A methionine followed by four consecutive glycines marks the binding site on this bacterial macro domain-containing protein. The loop they form offers one sizeable hydrophobic side chain and a stretch of exposed backbone, with helices and other loops around it. The binder is a helical minibinder of 71 residues. All complexes described here are modelled, and the binding outcomes are predictions from those models, not measurements.

Target sequence: MDRVINKTKLSLLQGDITRQSTDAIVNAANSSLMGGGGVDGTIHRAGGPAILEECKQIVSRQGRLPTGEAVITTGGNLKARHVIHTVGPVWHGGQSGEPELLASAYRQSLRVTVANDLKSVSFPSLSTGAYGYPVGLAAAVALETVIDFLHQQESLEEVVFVLFDDATYQKYTQALEALLPETG

Starting binder: MSLLKEFFKEYASPEAQAYMKRHYDTEGGDLEAVIEMYKDDEEAQEMMILDLVEQFEELLKDAYERYLAQQ

Computed backbone of the complex, before any changes:
Amino acid sequence: MDRVINKTKLSLLQGDITRQSTDAIVNAANSSLMGGGGVDGTIHRAGGPAILEECKQIVSRQGRLPTGEAVITTGGNLKARHVIHTVGPVWHGGQSGEPELLASAYRQSLRVTVANDLKSVSFPSLSTGAYGYPVGLAAAVALETVIDFLHQQESLEEVVFVLFDDATYQKYTQALEALLPETG
Amino acid sequence: MSLLKEFFKEYASPEAQAYMKRHYDTEGGDLEAVIEMYKDDEEAQEMMILDLVEQFEELLKDAYERYLAQQ
């Protein structure tokens, strides 16, 4: 499913983010940047040790990555040249600022993409795995945040949401149709 | 026995084990694969455990901050 916002193609697809050839892929990271389960583990496994080595250097300089922030590393053995690591919120029921923190994770990842002169980026569904964010709510925040960013930026050529399973894909499709209905 | 495996098997309560399984087994992940991949990197394993601790601490801190905001 595709839409064009400003000069950028926004796509939704179901698949494995580690196989993407966009300039960067976004990792759903933990604050330690050391790896973990889910997408994080899969990215480190597919990308090899260079990613973790750079993550350790970042943590040595800056400490743990706060929720809602993003940093960039090499892509290692991935097709993508870079990984952008971001920490989304853990879901605590929605009254603890989770929507704003989730939006910040997407926005900061896009800012890092642009700041590094990258033209394309692939996102997983942040916070909807181990972190427990309800998928329908997360999809709305994610797409709204990305669409708003793309209206104000012209350097990105492609943004892809790579969604692990059909249930998540359908929730993102529903949210995108609600935000950007086909003309009619 | 690696640090993460020992923590999971010998120290984590049944509730903590369930959380760790859910955390690592989502979206194509696998706890056993993570244990194997990091088995020789105790620093990374320790930091992963501390991530889990931080996530529980955030839950309680957020509840307390909501309480304060309604004072």
């Amino acid at each position: 499913m595709d839409r064009v916002i400003n000069k950028t193609k926004l796509s939704l697809l179901q698949g494995d983010i580690t196989r993407q050839s966009t300039d960067a892929i976004v990792n759903a990271a933990n604050s330690s940047l050391m790896g973990g389960g889910g997408v994080d583990g899969t990215i480190h496994r597919a990308g090899g040790p260079a990613i973790l080595e750079e993550c350790k250097q970042i943590v040595s300089r800056q400490g743990r990555l706060p929720t809602g922030e993003a940093v960039i590393t090499t892509g290692g053995n991935l097709k993508a040249r870079h990984v952008i690591h971001t920490v989304g919120p853990v879901w605590h029921g929605g009254q603890s600022g989770e929507p704003e923190l989730l939006a910040s994770a997407y926005r900061q990842s896009l800012r890092v993409t642009v700041a590094n002169d990258l033209k394309s980026v692939s996102f997983p569904s942040l916070s909807t795995g181990a972190y427990g964010y309800p998928v329908g709510l997360a999809a709305a925040v994610a797409l709204e945040t990305v669409i708003d960013f793309l209206h104000q930026q012209e350097s990105l050529e492609e943004v892809v949401f790579v969604l692990f399973d059909d249930a998540t894909y359908q929730k993102y499709t529903q949210a995108l149709e609600a935000l950007l209905p086909e003309t009619g | 026995m690696s640090l993460l495996k020992e923590f999971f098997k010998e120290y984590a309560s049944p509730e903590a084990q369930a959380y760790m399984k859910r955390h690592y087994d989502t979206e194509g992940g696998d706890l056993e694969a993570v244990i194997e991949m990091y088995k020789d990197d105790e620093e990374a394993q320790e930091m992963m455990i501390l991530d889990l601790v931080e996530q529980f601490e955030e839950l309680l801190k957020d509840a307390y901050e909501r309480y304060l905001a309604q004072q």

At the start, binder helix 2 sets Tyr24 against target Gly36 and Gly37, and His23 against target Ala130. Helix 3 rests Met37 on target His44 and Arg45, while helix 4 runs past target Asn30, Ser32, Met34 and Gly35. Each mutant is built on the reference, meaning the best design so far, and compared with it.

Carrying E54Q/Q55Y, the binder is predicted to underperform the reference by a wide margin. Both positions lie in helix 4, where Glu54 forms a salt bridge with target Arg64 and Gln55 hydrogen bonds to target Asn30 and touches Val90. The mutant cannot be placed reliably on the target. Losing the negative charge could be responsible, as could fitting an aromatic ring where an amide sat, and the pair does not separate the two. Neither is kept.

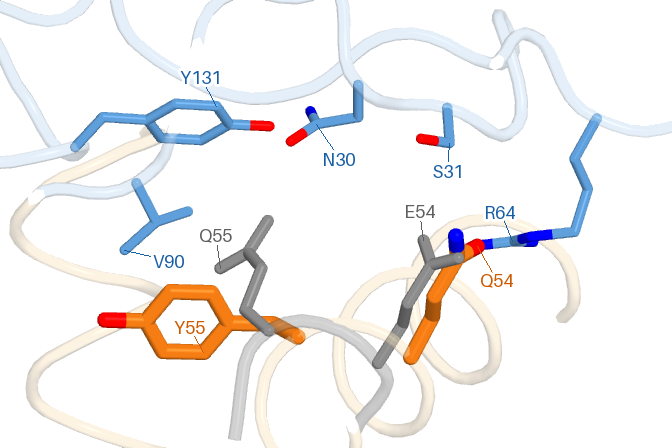
E54Q/Q55Y laid onto the reference pose near target Asn30, Arg64 and Val90, with old side chains gray, new ones orange and target residues blue. These views use one predicted model apiece and draw its polar contacts as dashes; the text counts only contacts that most of the models share.

By the model's reckoning, the M48Q mutant is a stronger binder than the reference. Met48, in binder helix 4, simply lies against target Gly35. Gln48 keeps that contact, extends to Gly36 and hydrogen bonds to the backbone of target Met34. An amide of about methionine's length plausibly suits a loop that presents mostly peptide groups. Elsewhere, binder Ala33 meets target Arg45, while binder Tyr38 gives up its own hydrogen bond to the Met34 backbone. Binder Ala44 and Leu59 also ease away from target Met34 and His92, respectively. M48Q enters the reference.

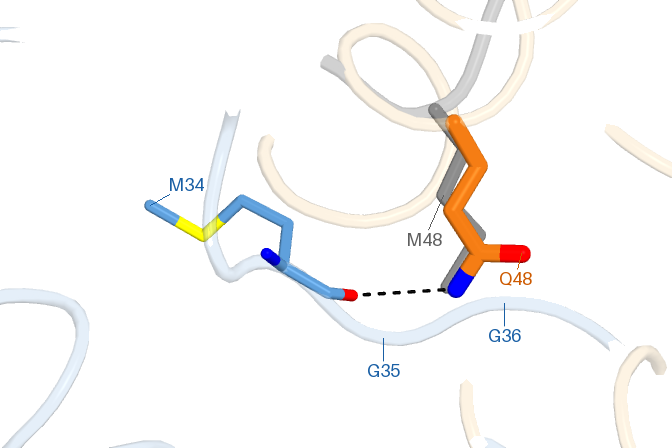
M48Q beside target Met34, Gly35 and Gly36.

Applied to the reference, G29S/D51Q strongly disfavors binding in the prediction. Binder Gly29 sits in a loop and only grazes target Gly38 and Thr42. Asp51, in helix 4, is far more engaged: it touches target Asn30, hydrogen bonds to Ser32 and forms a salt bridge with Arg64. No dependable complex emerges for the mutant. A longer, neutral glutamine would forfeit the salt bridge, although serine might also strain a loop that needs glycine's flexibility. Both mutations are dropped.

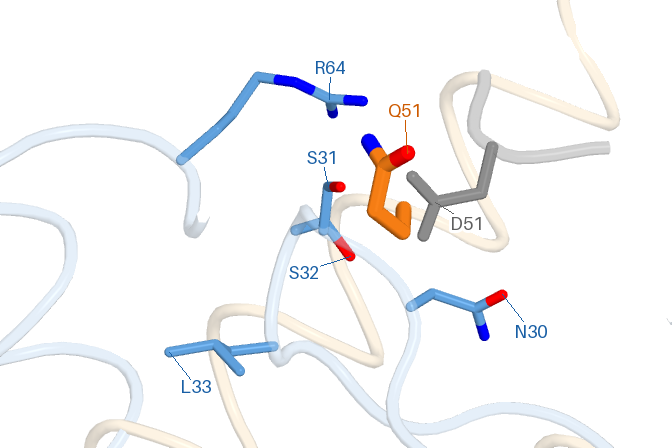
D51Q laid onto the reference pose, with target Asn30, Ser32 and Arg64.

The T26S/Q70S mutant is expected to be better able to bind the target. Binder Thr26, in the loop after helix 2, brushes target Gly38, Val39, Gly129 and Ala130, and Ser26 brushes the same residues except Gly129. Position 70, at the end of helix 5, has no lasting contact with the target as either residue. The contacts do not explain the gain, and neither mutation can be credited alone. Both are carried forward.

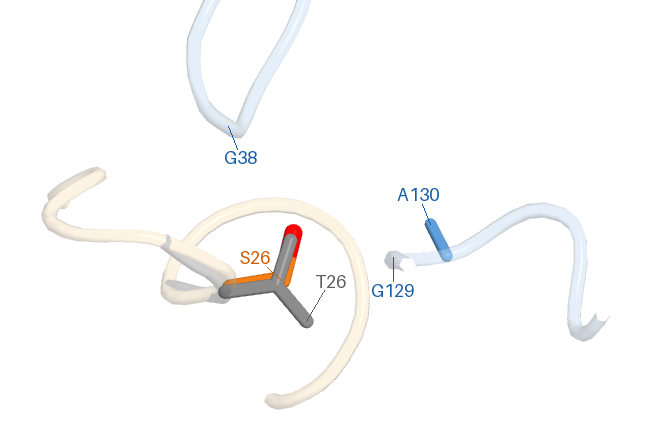
T26S near target Gly38, Gly129 and Ala130.

With Y38F/D41E, the binder appears in the model to bind much less tightly. Tyr38 of binder helix 3 leans on target Leu52, and Asp41 in the following loop pairs with target Lys56. The mutations look conservative, one removing a hydroxyl and the other lengthening an acid by a methylene, yet the model finds no convincing arrangement for the complex. This corner may depend on exact geometry, though which mutation does the damage is unclear. The reference is unchanged.

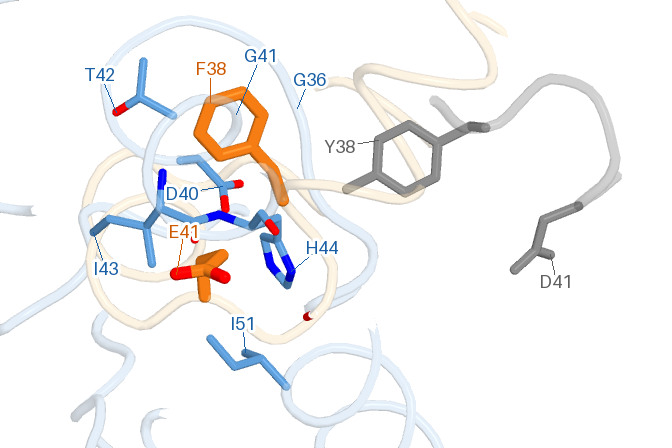
Y38F/D41E laid onto the reference pose, with target Gly36, Asp40, Gly41 and His44 among the residues drawn.

The binder carrying A44F falls far short of the reference in predicted binding. Ala44, in binder helix 4, makes only glancing contact with target Met34 and Leu52. Phenylalanine presses against both, as a hydrophobic ring might be expected to, but the rest of the interface shifts. Binder Tyr24 loses target Gly36 and Gly37, along with its backbone hydrogen bond to Gly38. Binder Leu31 takes over at Gly36 and Gly37, and binder Val34 reaches target Gly41. The ring seems to act as a wedge, gaining local contact at the expense of helix 2. Ala44 stays.

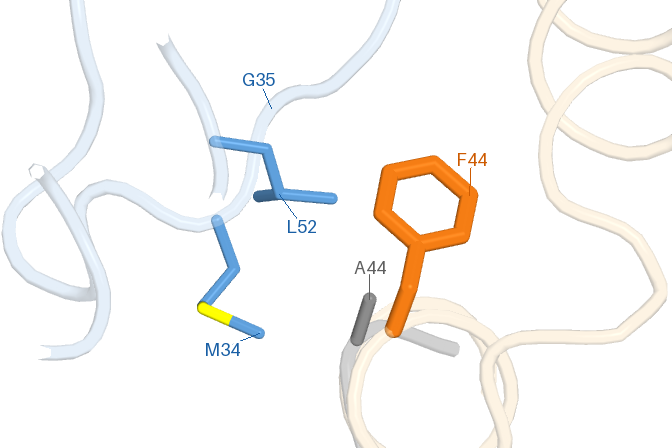
A44F with target Met34, Gly35 and Leu52.

The model rates the M37L mutant about as good a binder as the reference. Leucine at this helix 3 position rests on target His44 and Arg45, just as methionine does. The face of a histidine ring and the aliphatic stem of an arginine can probably accommodate either medium-sized hydrophobic side chain. With no clear advantage to leucine, Met37 is retained.

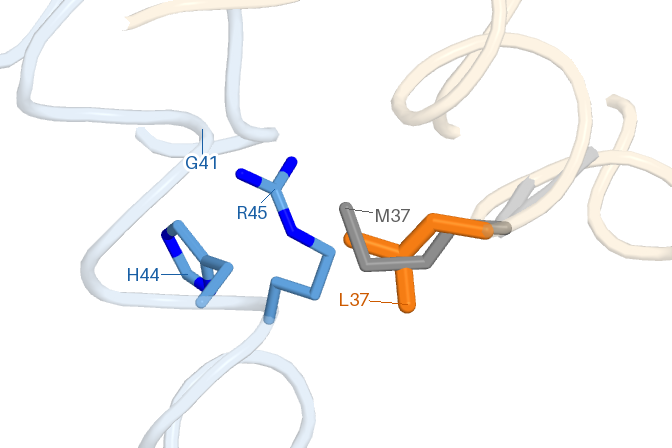
M37L against target Gly41, His44 and Arg45.

S26E is computed to favor binding. Where binder Ser26 only skims target Gly38, Val39 and Ala130, glutamate settles against Gly129 and Ala130 and hydrogen bonds to the Ala130 backbone. Its greater reach probably lets the binder loop engage this second target loop. Helix 2 also adds contacts, with binder Tyr19 meeting target Ala130 and binder His23 forming a backbone-to-backbone hydrogen bond with target Gly38. Glu26 joins the reference.

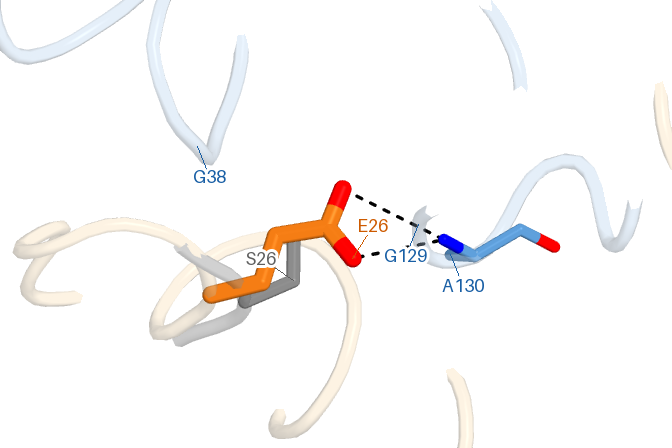
S26E with target Gly38, Gly129 and Ala130.

The Y19L/E43Y mutant is predicted to leave the binder far less able to bind the target. In the reference, Tyr19 of helix 2 touches target Ala130, and Glu43 of helix 4 joins binder Asp41 in pairing with target Lys56. The mutant has no trustworthy placement. Tyrosine cannot supply the charge that suits a lysine, and leucine may be too short to reach Ala130, so either mutation or both could be at fault. They are set aside.

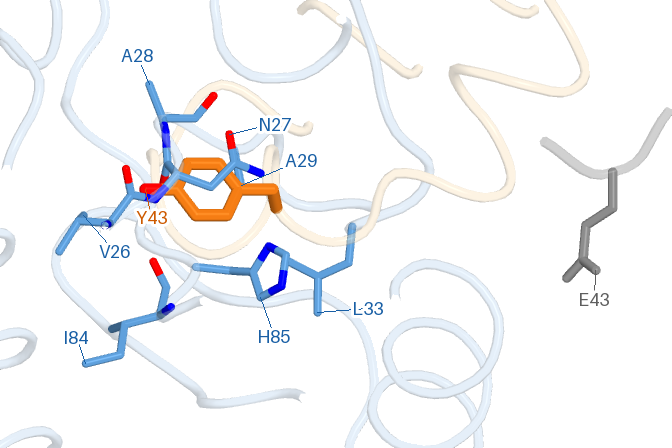
E43Y laid onto the reference pose, with target Asn27, Ala28, Ala29 and Leu33 among the residues drawn.

With Q48R, the modelled binder appears to hold the target much less tightly. Binder Gln48 hydrogen bonds to the target Met34 backbone and lies along Gly35 and Gly36, whereas the arginine mutant yields no well-defined complex. Arginine can donate hydrogen bonds too, but it is longer and charged. A space that accepts methionine and favors glutamine may have no room for a guanidinium group. Gln48 remains.

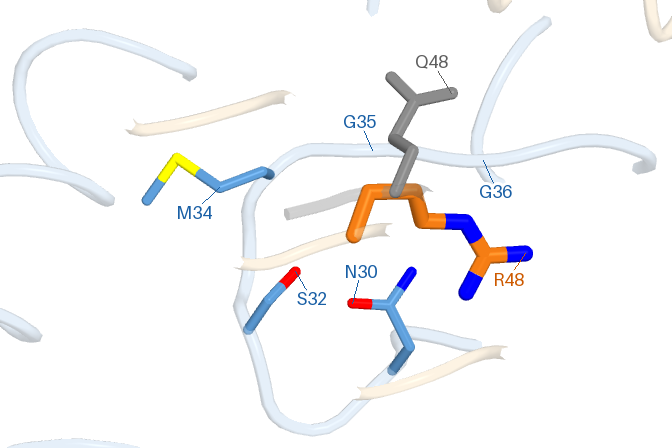
Q48R near target Ser32, Met34, Gly35 and Gly36.

Carrying H23L, the binder greatly underperforms the reference in the prediction. His23, in binder helix 2, touches target Ala130 and makes a main-chain hydrogen bond with Gly38. Leucine could in principle make the same bond, so the lack of a credible pose for this mutant is not simply the removal of a bonding group. The flat, polar imidazole may fit between the target loops in a way that a branched hydrocarbon cannot. His23 is kept.

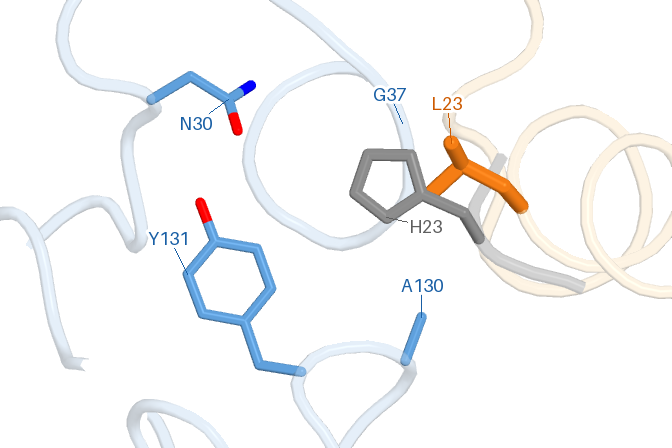
H23L laid onto the reference pose, with target Asn30, Gly37, Ala130 and Tyr131.

By the model's estimate, the E26S/L60F mutant is a stronger binder than the reference. Returning binder position 26 to serine gives up the contacts with target Gly129 and Ala130, including the hydrogen bond, and leaves only a light touch on Gly38 and Val39. Position 60, in helix 5, does not consistently meet the target as leucine or phenylalanine. This mutant differs from the earlier Ser26 reference only by L60F, and that design was already surpassed by S26E, which points to Phe60 as the source of the gain. Interface contacts offer no explanation, though better packing within the binder is one possibility. Both mutations are adopted.

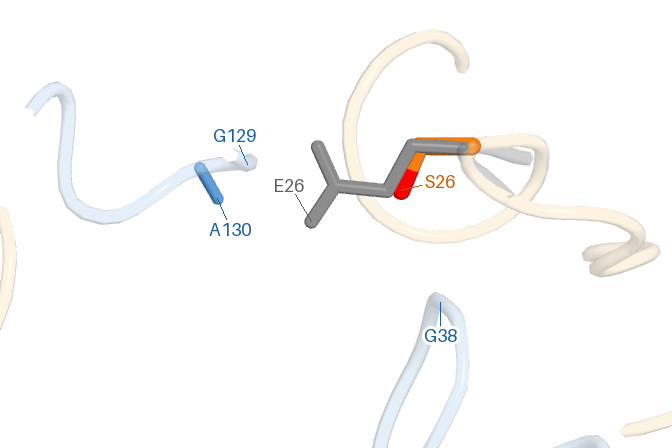
E26S near target Gly38, Gly129 and Ala130.

Applied to this reference, D41F is predicted to disfavor binding heavily. It replaces the binder loop aspartate that pairs with target Lys56 by a large uncharged ring, and the model no longer settles on a bound arrangement. Binder Glu43, the lysine's other partner, is apparently not enough to compensate. The lost charge, the added bulk or a disturbed turn between helices 3 and 4 could each contribute. Asp41 stays.

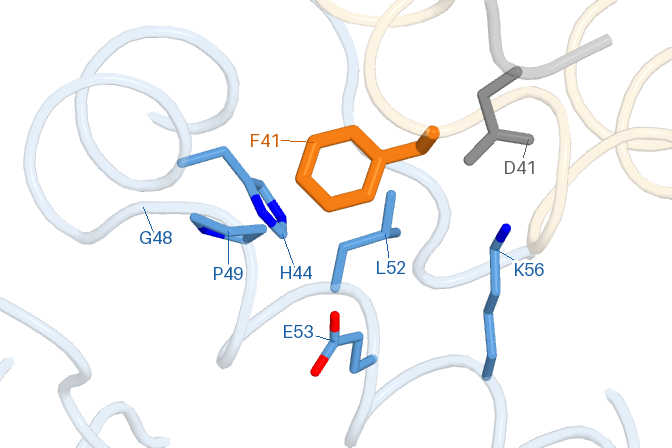
D41F laid onto the reference pose, with target His44, Leu52, Glu53 and Lys56.

The Y38L mutant is expected to be much less able to bind the target. Binder Tyr38 lies against target Leu52, and although leucine is a reasonable hydrophobic partner, the mutant's position on the target becomes uncertain. This time the loss belongs to position 38 alone. Together with the earlier Y38F/D41E result, it suggests that tyrosine's full length, perhaps including its hydroxyl, is needed here. The reference keeps Tyr38.

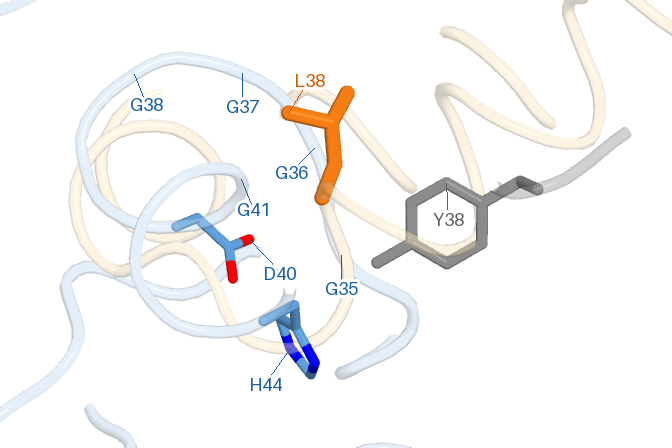
Y38L laid onto the reference pose, with target Gly35 to Gly38, Asp40, Gly41 and His44.

With D30Q/M47V, the computed binding appears far weaker. Binder loop position 30 has only a marginal contact with target Arg45 as either aspartate or glutamine. In helix 4, Met47 spans target Ser32 and Met34, while the shorter valine reaches only Met34. Valine is also a poorer helix former, and removing the charge of Asp30 may weaken a longer-range attraction to Arg45. The visible change is small for so large a drop, and the blame cannot be assigned. Neither mutation is retained.

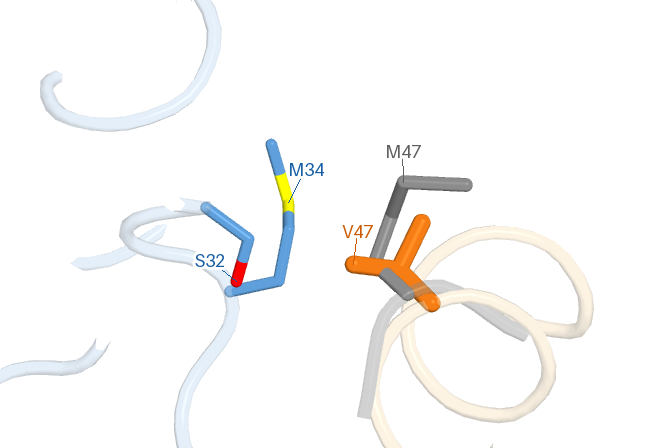
M47V beside target Ser32 and Met34.

The binder carrying Q48N is predicted to underperform the reference severely. Asparagine keeps the amide of binder Gln48 but is a methylene shorter, and no reliable complex results. It probably cannot both reach the target Met34 backbone and cover Gly35 and Gly36. With arginine also faring badly and methionine workable, length seems to matter here at least as much as polarity. Gln48 is kept.

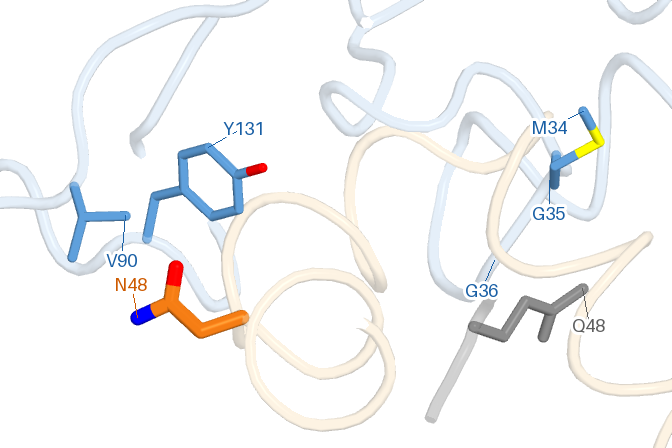
Q48N laid onto the reference pose, with target Met34, Gly35, Gly36, Val90 and Tyr131.

The best design overall is the E26S/L60F mutant, which differs from the start by T26S/M48Q/L60F/Q70S. It is predicted to bind far better than the starting binder, and its interface is modelled with confidence.

Final binder: MSLLKEFFKEYASPEAQAYMKRHYDSEGGDLEAVIEMYKDDEEAQEMQILDLVEQFEELFKDAYERYLASQ

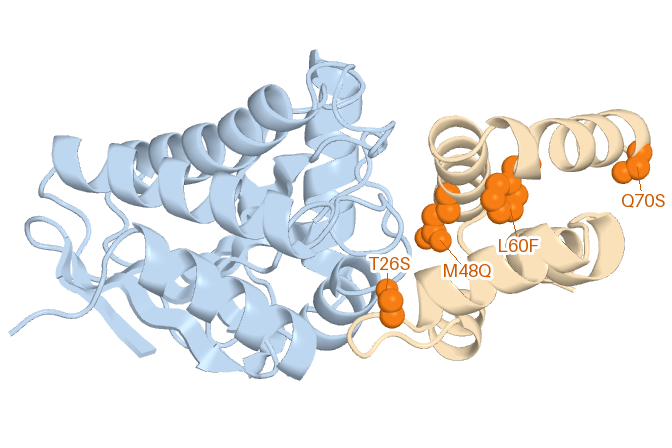
The final complex, with the target pale blue, the binder pale orange and the side chains that differ from the start as orange spheres.

The predictions favor a binder that fits closely around the target's glycine loop and meets its exposed backbone. Binder position 48 does best as glutamine, bonding to the target Met34 main chain, and should be neither shortened to asparagine nor lengthened to arginine. Binder His23 and Tyr24 hold the other side through backbone hydrogen bonds to target Gly38, with His23 poorly replaced by leucine. Position 44 should stay small, since bulk there appears to displace Tyr24. Binder position 38 favors tyrosine against target Leu52, while position 37 takes methionine or leucine over target His44 and Arg45.

Around this center, the favored designs set binder Asp41 and Glu43 against target Lys56, Asp51 and Glu54 against target Arg64, Gln55 against target Asn30, and Met47 across target Ser32 and Met34. Every mutant that removes one of these acids is predicted to bind far worse, although only Asp41 is tested alone, so neutral or aromatic replacements are best avoided. Binder position 26 is more forgiving, with glutamate preferred to serine in the one direct comparison, and phenylalanine at position 60 appears to help from outside the interface.